Side-chain changes in a minibinder against a Mucilaginibacter DUF7684 family protein

The starting design is a helical minibinder of 75 residues that lays its fourth helix, with parts of its first and second, against a largely acidic face of a DUF7684 family protein from Mucilaginibacter. All structures and outcomes here are computed predictions, untested by experiment.

Target sequence: MEELGVINNRKLSYQKYATDINWEQAPPNSNWVAVVVVNDSNRSVLRELSNKLINSNACYVCCAGLQSELLHDMIDDEIVFREVDIENSHLPPFDIITTWDTNIDDALWYAVFTAKHDTEIIDVVVCSDTTNLDIEERVRILKEPIK

Starting design: DLFEELVEQLRLLFSGSPRRDEARPAIISILRELVARGEASTEAFDARVAGFDARTRALFVRAFERRLRSVRRRQ

The predicted pose of the binder on its target:
């Protein structure tokens, strides 16, 4: 996981998605926001992402990119399914808030400056299905005080 | 009847059908219309599905509540 600095008292990190990511054994702080960029993932990858995000106790999931609404809806479906099957499924001890936005920069801004949760948000993890995210440039733009 | 249409789409959503992907946008569209009509009541929907088995009823009511929250957040 690559550290990107601290903005708005939230520690930003980046990780390219891979099926061997193990957030469940070494998760970010339990008060973390995921910005999940999905543009060209198959349904099995999206389902795996949904499960990993819930299992690792993300408190806020900001879905971004071309498949953001689809991933958002899949995460919501899985949360609901687990709520009625609690004895066989993991759910964190808080409400998971989910959003989506096709614009990646807007989703990132929202996660850093706008997202609020009953738990104090201290970590923002950016995860992407693509290597061409140019995350350093997007973070540099985010740090600019005036457009 | 928007509640009946919603039940049909929720049944499709939680099935193994390859058509379940069609259910997601349909559910959102129905919920937006319920909100516009002032009829988006979780209690009313729960009453409509009261005849279902307990697990299915819980699933549909929680899906209604969570999706309705998402619809209202986007307004």
């Amino acid at each position: 996981m690559e550290e990107l600095g601290v903005i708005n008292n939230r520690k930003l990190s980046y990780q390219k998605y891979a099926t061997d990511i193990n957030w469940e054994q070494a998760p970010p702080n339990s008060n973390w926001v995921a910005v999940v960029v999905v543009n060209d993932s198959n349904r099995s990858v999206l389902r795996e992402l949904s499960n990993k995000l819930i299992n690792s106790n993300a408190c806020y999931v900001c879905c971004a990119g071309l498949q953001s609404e689809l991933l958002h809806d899949m995460i919501d479906d899985e949360i609901v399914f687990r709520e009625v099957d609690i004895e066989n499924s993991h759910l964190p001890p808080f409400d998971i808030i989910t959003t989506w936005d096709t614009n990646i920069d807007d989703a990132l801004w929202y996660a850093v400056f706008t997202a609020k949760h009953d738990t104090e948000i201290i970590d923002v993890v950016v995860c992407s299905d693509t290597t061409n995210l140019d995350i350093e440039e997007r973070v540099r733009i985010l740090k600019e005080p005036i457009k | 009847d928007l509640f009946e249409e919603l039940v049909e789409q929720l049944r499709l959503l939680f099935s193994g059908s390859p058509r379940r992907d069609e259910a997601r946008p349909a559910i959102i569209s129905i919920l937006r219309e319920l909100v516009a009509r002032g009829e988006a009541s979780t209690e009313a929907f729960d009453a409509r599905v009261a005849g279902f088995d307990a697990r299915t009823r819980a699933l549909f009511v929680r899906a209604f509540e969570r999706r309705l929250r998402s619809v209202r957040r986007r307004q």

On binder helix 4, Leu59 rests on a hydrophobic patch formed by target Val80, Phe81 and Val84, while Arg62, Arg66, Arg67 and Arg69 pair with target carboxylates. Helix 1 contributes Leu13 and Phe14, which lie against target Asp77 and Phe81, respectively. On helix 2, Asp21 forms a salt bridge with target Arg43, and Arg24 with target Asp77. Each variant is compared with its parent, the best design up to that point.

Variant 1 carries L13W, A63L and R74Q. In the parent, Leu13 touches target Asp77, Ala63 grazes target Val80, and Arg74 lies against target Trp100 and hydrogen-bonds to its backbone. The calculation strongly favors the variant, which becomes the parent. Trp13 and Gln74 preserve the old contacts, Leu63 lightly touches target Asp77 and Val80, and binder Arg66 and Arg73 gain contacts with target Thr98 and Thr99, respectively. Larger side chains at 13 and 63 may fill the interface better, but no single change can be credited.

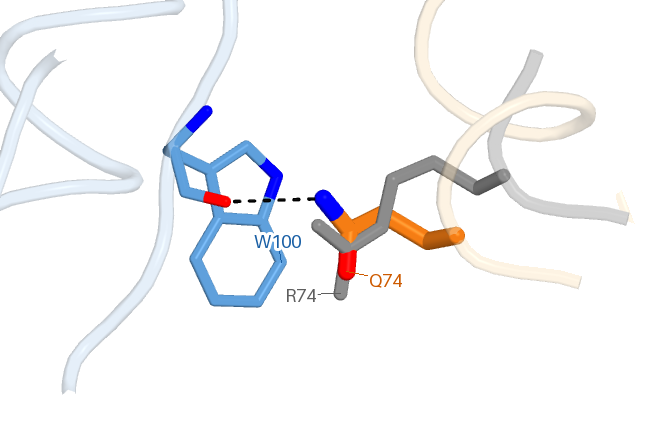
R74Q beside target Trp100, with the old side chain gray, the new one orange and the target blue. In every panel, a dashed line is a polar contact in that particular model; the discussion ignores those that don't recur across predictions.

Variant 2 combines R32E, L63Y and R67H. Binder Arg32 has no stable partner, Leu63 brushes target Asp77 and Val80, and Arg67 touches target Asp73 and pairs with Asp77. The predicted effect is negative, and the parent is kept. Tyr63 and His67 both hydrogen-bond to target Asp77, which probably fails to replace a salt bridge on so acidic a surface.

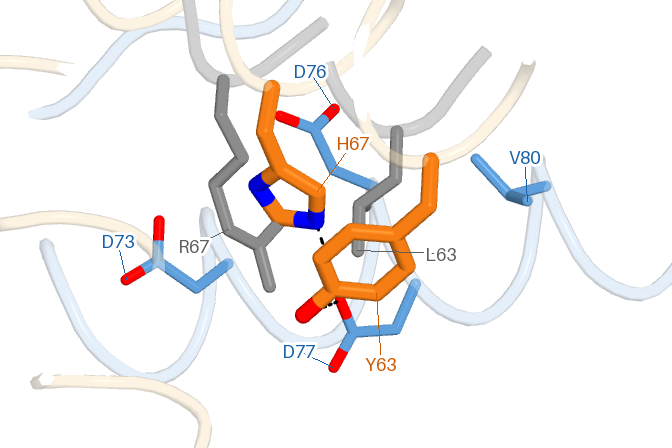
R67H and L63Y with target Asp73, Asp76, Asp77 and Val80.

Variant 3 introduces I28N, R62A and R69K. Ile28, on helix 2, makes no lasting contact, Arg62 touches target Val80 and pairs with Glu83, and Arg69 pairs with target Asp95. The changes are predicted to improve binding and are carried forward. Asn28 hydrogen-bonds to target Glu69 and Asp73, and binder Trp13 and Arg20 now reach target Phe81. Ala62 stays on target Val80, but the salt bridges from 62 and 69 disappear. Better anchoring of helix 2 plausibly outweighs their loss.

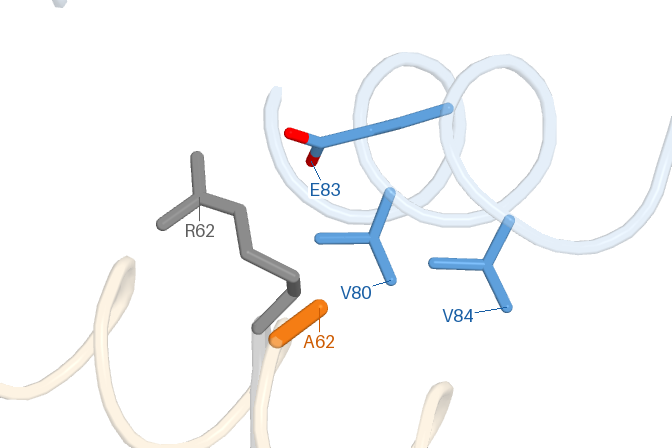
R62A with target Val80, Glu83 and Val84.

Variant 4 makes N28V, L63M and K69R in this new parent, where Asn28 bonds to target Glu69 and Asp73, Leu63 rests on target Val80, and Lys69 is unengaged. It is inferior by the score and is dropped. Met63 contacts target Asp77 and Val80, while Arg69 only grazes target Asp95. The likely cost lies with Val28, whose side chain cannot donate hydrogen bonds.

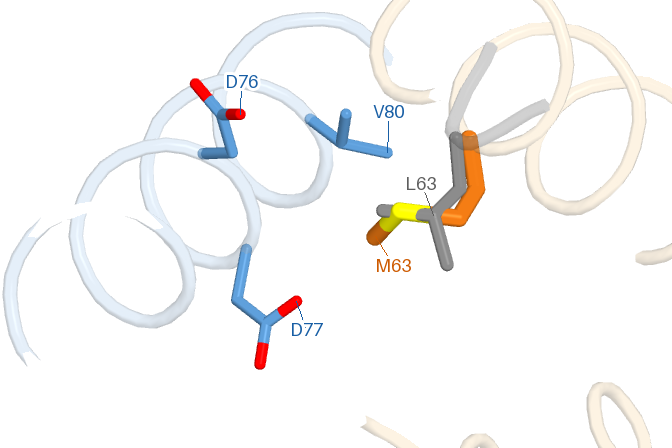
L63M with target Asp76, Asp77 and Val80.

Variant 5 has D1G, W13L and N28V. Binder Asp1 has no partner, Trp13 hydrogen-bonds to target Asp77 and leans on Phe81, and Asn28 bonds to target Glu69 and Asp73. The calculation strongly disfavors it, so the parent stands. Leu13 retains only packing against target Asp77, and Val28 again makes slight contact. Leucine lacks both the reach and the NH donor of an indole, which may compound the loss at 28.

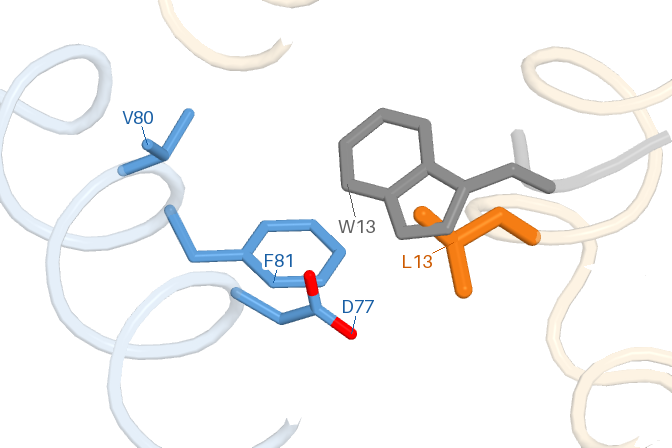
W13L with target Asp77, Val80 and Phe81.

In variant 6, N28Y, R32N and R55Y replace Asn28, bonded to target Glu69 and Asp73, and arginines that in this parent pair with target Glu69 and Asp85, respectively. The set is predicted to be very harmful and is discarded. Tyr28 bonds to target Asp73 alone, Asn32 loses contact, and Tyr55 lies on target Val84. Lost charge pairing on both helices is a likely cause.

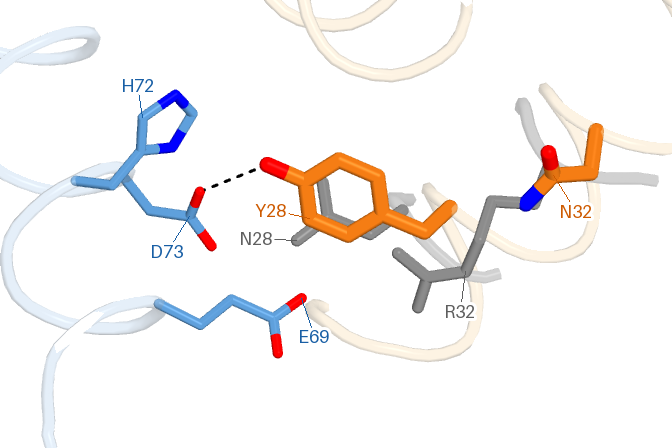
N28Y and R32N with target Glu69, His72 and Asp73.

Variant 7 contains R24S, N28F and R55K. Arg24 pairs with target Asp77, Asn28 bonds to target Glu69 and Asp73, and Arg55 pairs with target Asp85. It is far inferior by the score and is not kept. The binder cannot be placed reliably, perhaps because helix 2 has lost much of its polar attachment.

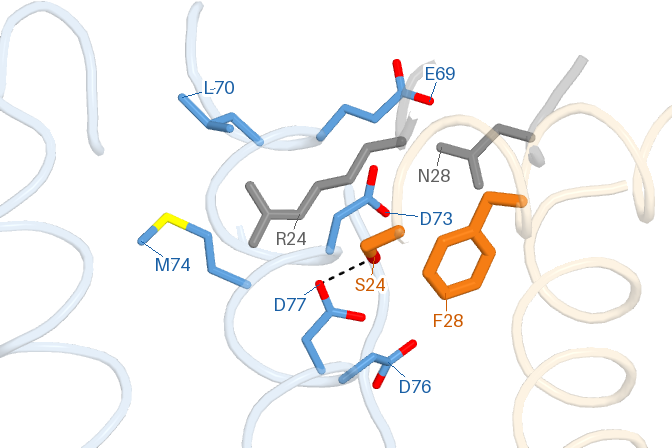
N28F and R24S with target Glu69, Asp73 and Asp77.

Variant 8 brings together D21E, R32E and R66K. Asp21 pairs with target Arg43 and Arg32 with target Glu69. Arg66 lies along target Ile79 and Val80, pairs with Asp76 and Asp95, and bonds to the Ile96 backbone. The predicted effect is strongly negative, leaving the parent in place. Glu21 preserves its salt bridge, Glu32 disengages, and Lys66 keeps the packing and backbone bond without the salt bridges. A lysine amine apparently cannot span carboxylates as the broad guanidinium group does.

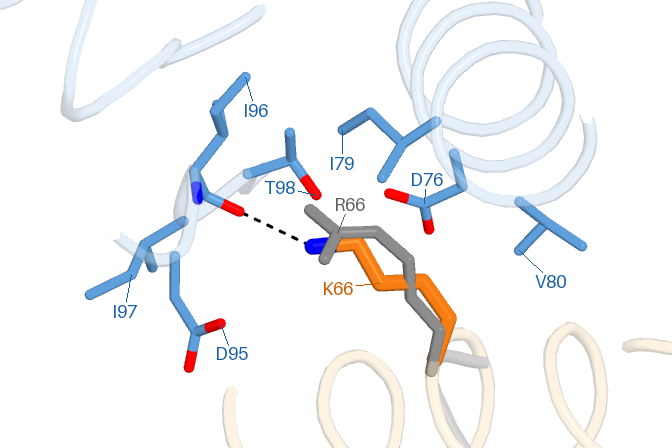
R66K with target Asp76, Ile79, Val80, Asp95 and Ile96.

Variant 9 carries R11E, R55Y and R67I. Arg11 has no regular partner, Arg55 pairs with target Asp85, and Arg67 with target Asp73, Asp76 and Asp77. It is predicted to impair binding greatly and is set aside. No dependable pose emerges, possibly because isoleucine leaves that acidic cluster without a central countercharge.

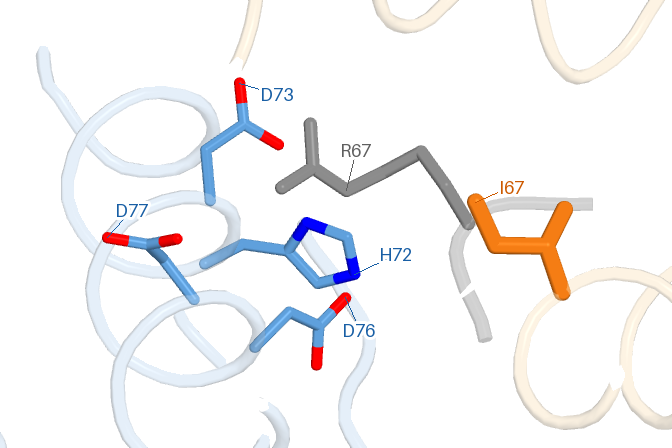
R67I with target His72, Asp73, Asp76 and Asp77.

Variant 10 applies R24I, R66H and Q74F. Arg24 pairs with target Asp77, Arg66 with target Asp76 and Asp95, and Gln74 bonds to the backbone of target Trp100. Heavily disfavored by the calculation, it does not replace the parent. Its placement is uncertain, and the removal of positive charge facing the aspartates is a reasonable suspect.

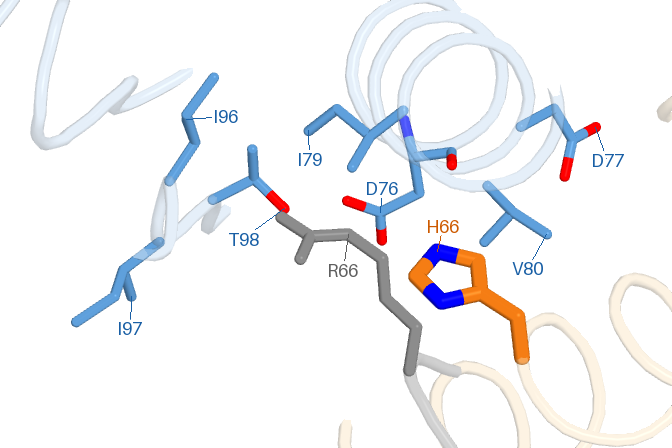
R66H with target Asp76, Ile79, Val80 and Ile96.

Variant 11 consists of R20H, N28Q and R55N. Arg20 lies against target Phe81, Asn28 bonds to target Glu69 and Asp73, and Arg55 pairs with target Asp85. The changes are predicted to be very harmful and are dropped. His20 and Asn55 lose contact, and Gln28 only brushes target Asp73. Since glutamine offers the same amide as asparagine, side-chain length may matter at 28.

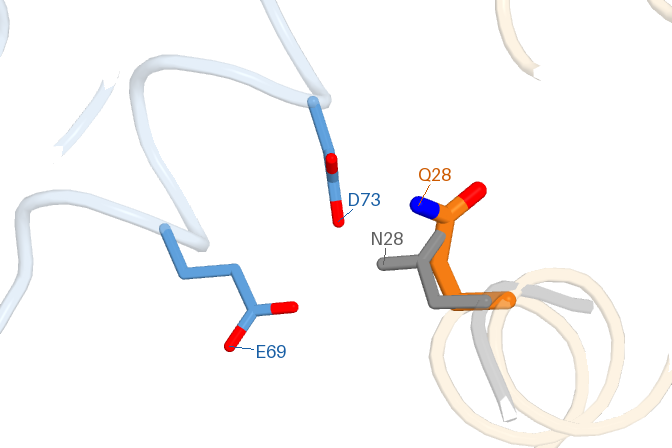
N28Q with target Glu69 and Asp73.

Variant 12 combines D21K, L59K and A62L. Asp21 pairs with target Arg43, Leu59 covers target Phe81, Val84 and Asp85, and Ala62 touches target Val80. By the score it is much inferior, and the parent remains. Lys59 gains a salt bridge to target Asp85 and Leu62 reaches target Glu83, but Lys21 loses its partner. Target Phe81 also loses contact with binder positions 13, 20 and 59, which together with the charge reversal probably outweighs the gains.

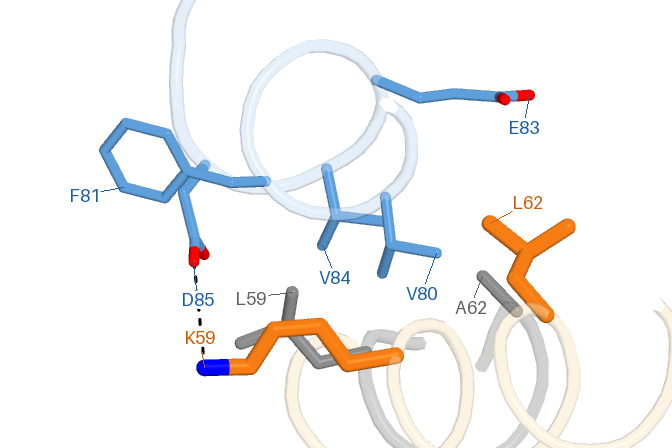
L59K and A62L with target Val80, Phe81, Glu83, Val84 and Asp85.

Variant 13 introduces W13Y, T56D and R67I. Trp13 contacts target Asp77 and Phe81, Thr56 is unengaged, and Arg67 pairs with target Asp73, Asp76 and Asp77. A large negative effect is predicted, and the set is discarded. As in variant 9, the pose is unresolved, suggesting a role for the shared R67I.

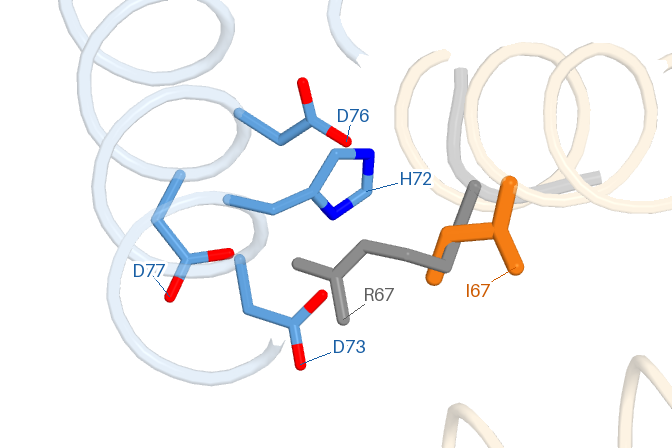
R67I, overlaid on the parent's pose, with target His72, Asp73, Asp76 and Asp77.

Variant 14 has R55T, R66K and R73T. Arg55 pairs with target Asp85 and Arg66 with target Asp76 and Asp95, while Arg73 lies on the target strand at Ile97 and Thr99 and bonds to the Thr98 backbone. The calculation strongly disfavors it, and the parent is retained. Thr55 and Thr73 merely graze target Val84 and Thr99, respectively, and Lys66 again forms no salt bridge. These shorter side chains seem unable to match the reach and bonding of arginine.

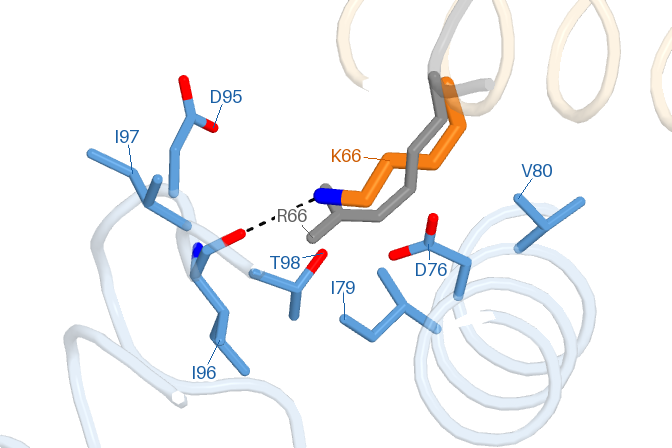
R66K with target Asp76, Asp95, Ile96 and Thr98.

In variant 15, D21V, R24H and R55Y replace the partners of target Arg43, Asp77 and Asp85, respectively. This is predicted to impair binding severely and is not carried forward. Val21 touches target Arg43, His24 target Leu70 and Asp73, and Tyr55 target Val84. Simple packing appears to be a poor substitute for these salt bridges.

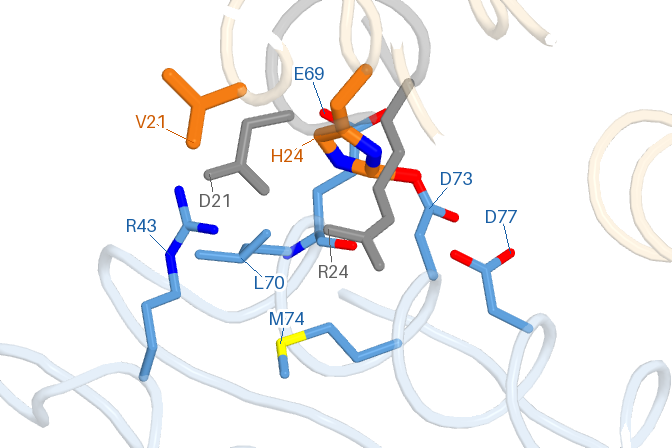
R24H and D21V with target Arg43, Leu70, Asp73 and Asp77.

Variant 16 contains R24E, N28K and R67Y. Both arginines pair with target Asp77, Arg67 also with target Asp73 and Asp76, and Asn28 bonds to target Glu69 and Asp73. The variant is far inferior by the score and is dropped. Its contacts cannot be assigned with confidence, though the target's aspartates would be expected to repel Glu24.

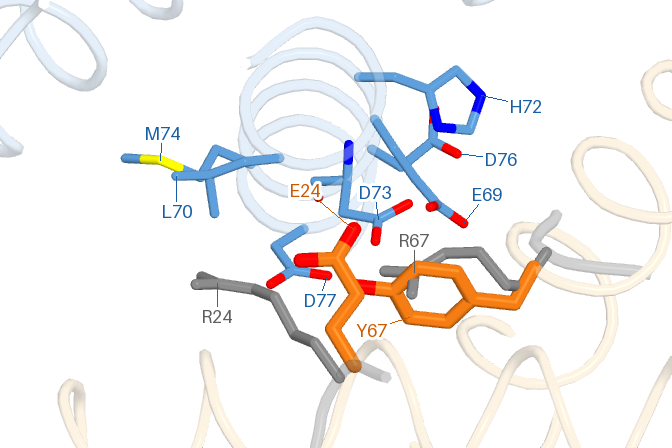
R67Y and R24E, superimposed on the parent's pose, with target Asp73, Asp76 and Asp77.

Variant 17 makes R24F, R66Q and R67W, replacing arginines that together engage target Asp73, Asp76, Asp77 and Asp95. The predicted effect is sharply negative, and the parent stays. No trustworthy arrangement is found, presumably because neutral side chains cannot offset the site's charge.

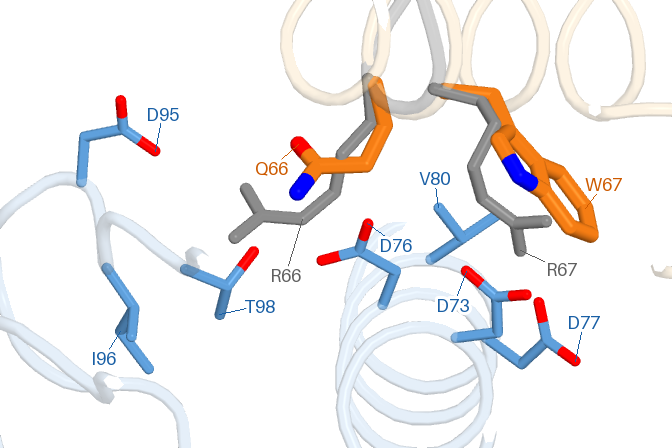
R66Q and R67W, laid onto the parent's pose, with target Asp73, Asp76, Asp77 and Asp95.

Variant 18 carries R32Q, L59V and R67P. Arg32 pairs with target Glu69, Leu59 covers target Phe81, Val84 and Asp85, and Arg67 engages the target's aspartate cluster. It is predicted to be highly harmful and is set aside. The binding mode is uncertain. Besides removing a charge, proline may distort helix 4.

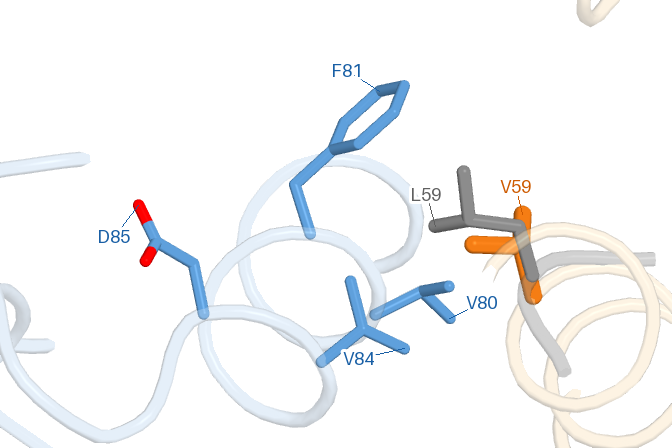
L59V with target Val80, Phe81, Val84 and Asp85.

Variant 19 combines A62L, L63Y and R67Y. Ala62 and Leu63 both rest on target Val80, and Arg67 pairs with target Asp73, Asp76 and Asp77. The calculation disfavors it by a wide margin, and it is not kept. Leu62 shifts to target Val84, Tyr63 stays on target Val80, and Tyr67 offers only a hydrogen bond to target Asp77. Binder Trp13 loses its own bond to that residue, and Arg20 and Leu59 leave target Phe81, suggesting that crowding adds to the loss of charge.

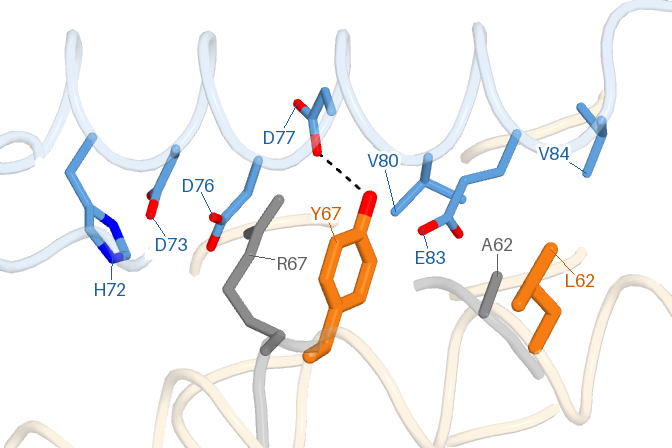
R67Y and A62L with target Asp73, Asp76, Asp77, Val80 and Val84.

The best design overall is variant 3, which differs from the start by L13W, I28N, R62A, A63L, R69K and R74Q. It is far superior to the start by the score, and its interface is predicted with confidence.

Final design: DLFEELVEQLRLWFSGSPRRDEARPAINSILRELVARGEASTEAFDARVAGFDARTRALFVALFERRLKSVRRQQ

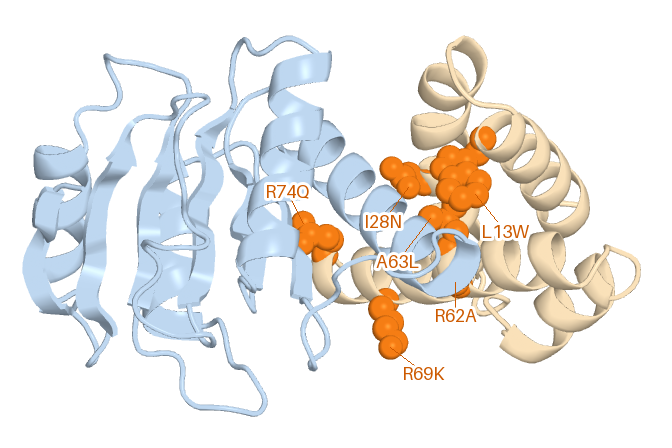
The final complex, with the target pale blue, the binder pale orange and side chains that differ from the start as orange spheres.

The predictions favor a binder that meets this target's carboxylates with arginine, although the changes come in groups and each position's role is inferred. Binder Arg24, Arg66 and Arg67 serve target Asp73, Asp76, Asp77 and Asp95, flanked by Arg32 at target Glu69, Arg55 at target Asp85 and an acidic residue at 21 facing target Arg43. They also favor a short amide at 28, tryptophan at 13 to link target Asp77 and Phe81, and aliphatic Leu59, Ala62 and Leu63 over the hydrophobic patch. Binder Arg73 and Gln74 supply hydrogen bonds to the backbone of the target strand, whereas the salt bridges from 62 and 69 appear dispensable. The predictions argue against lysine at 66, hydrophobic or longer residues at 28, uncovering target Phe81, and above all exchanging the central arginines for neutral or acidic side chains.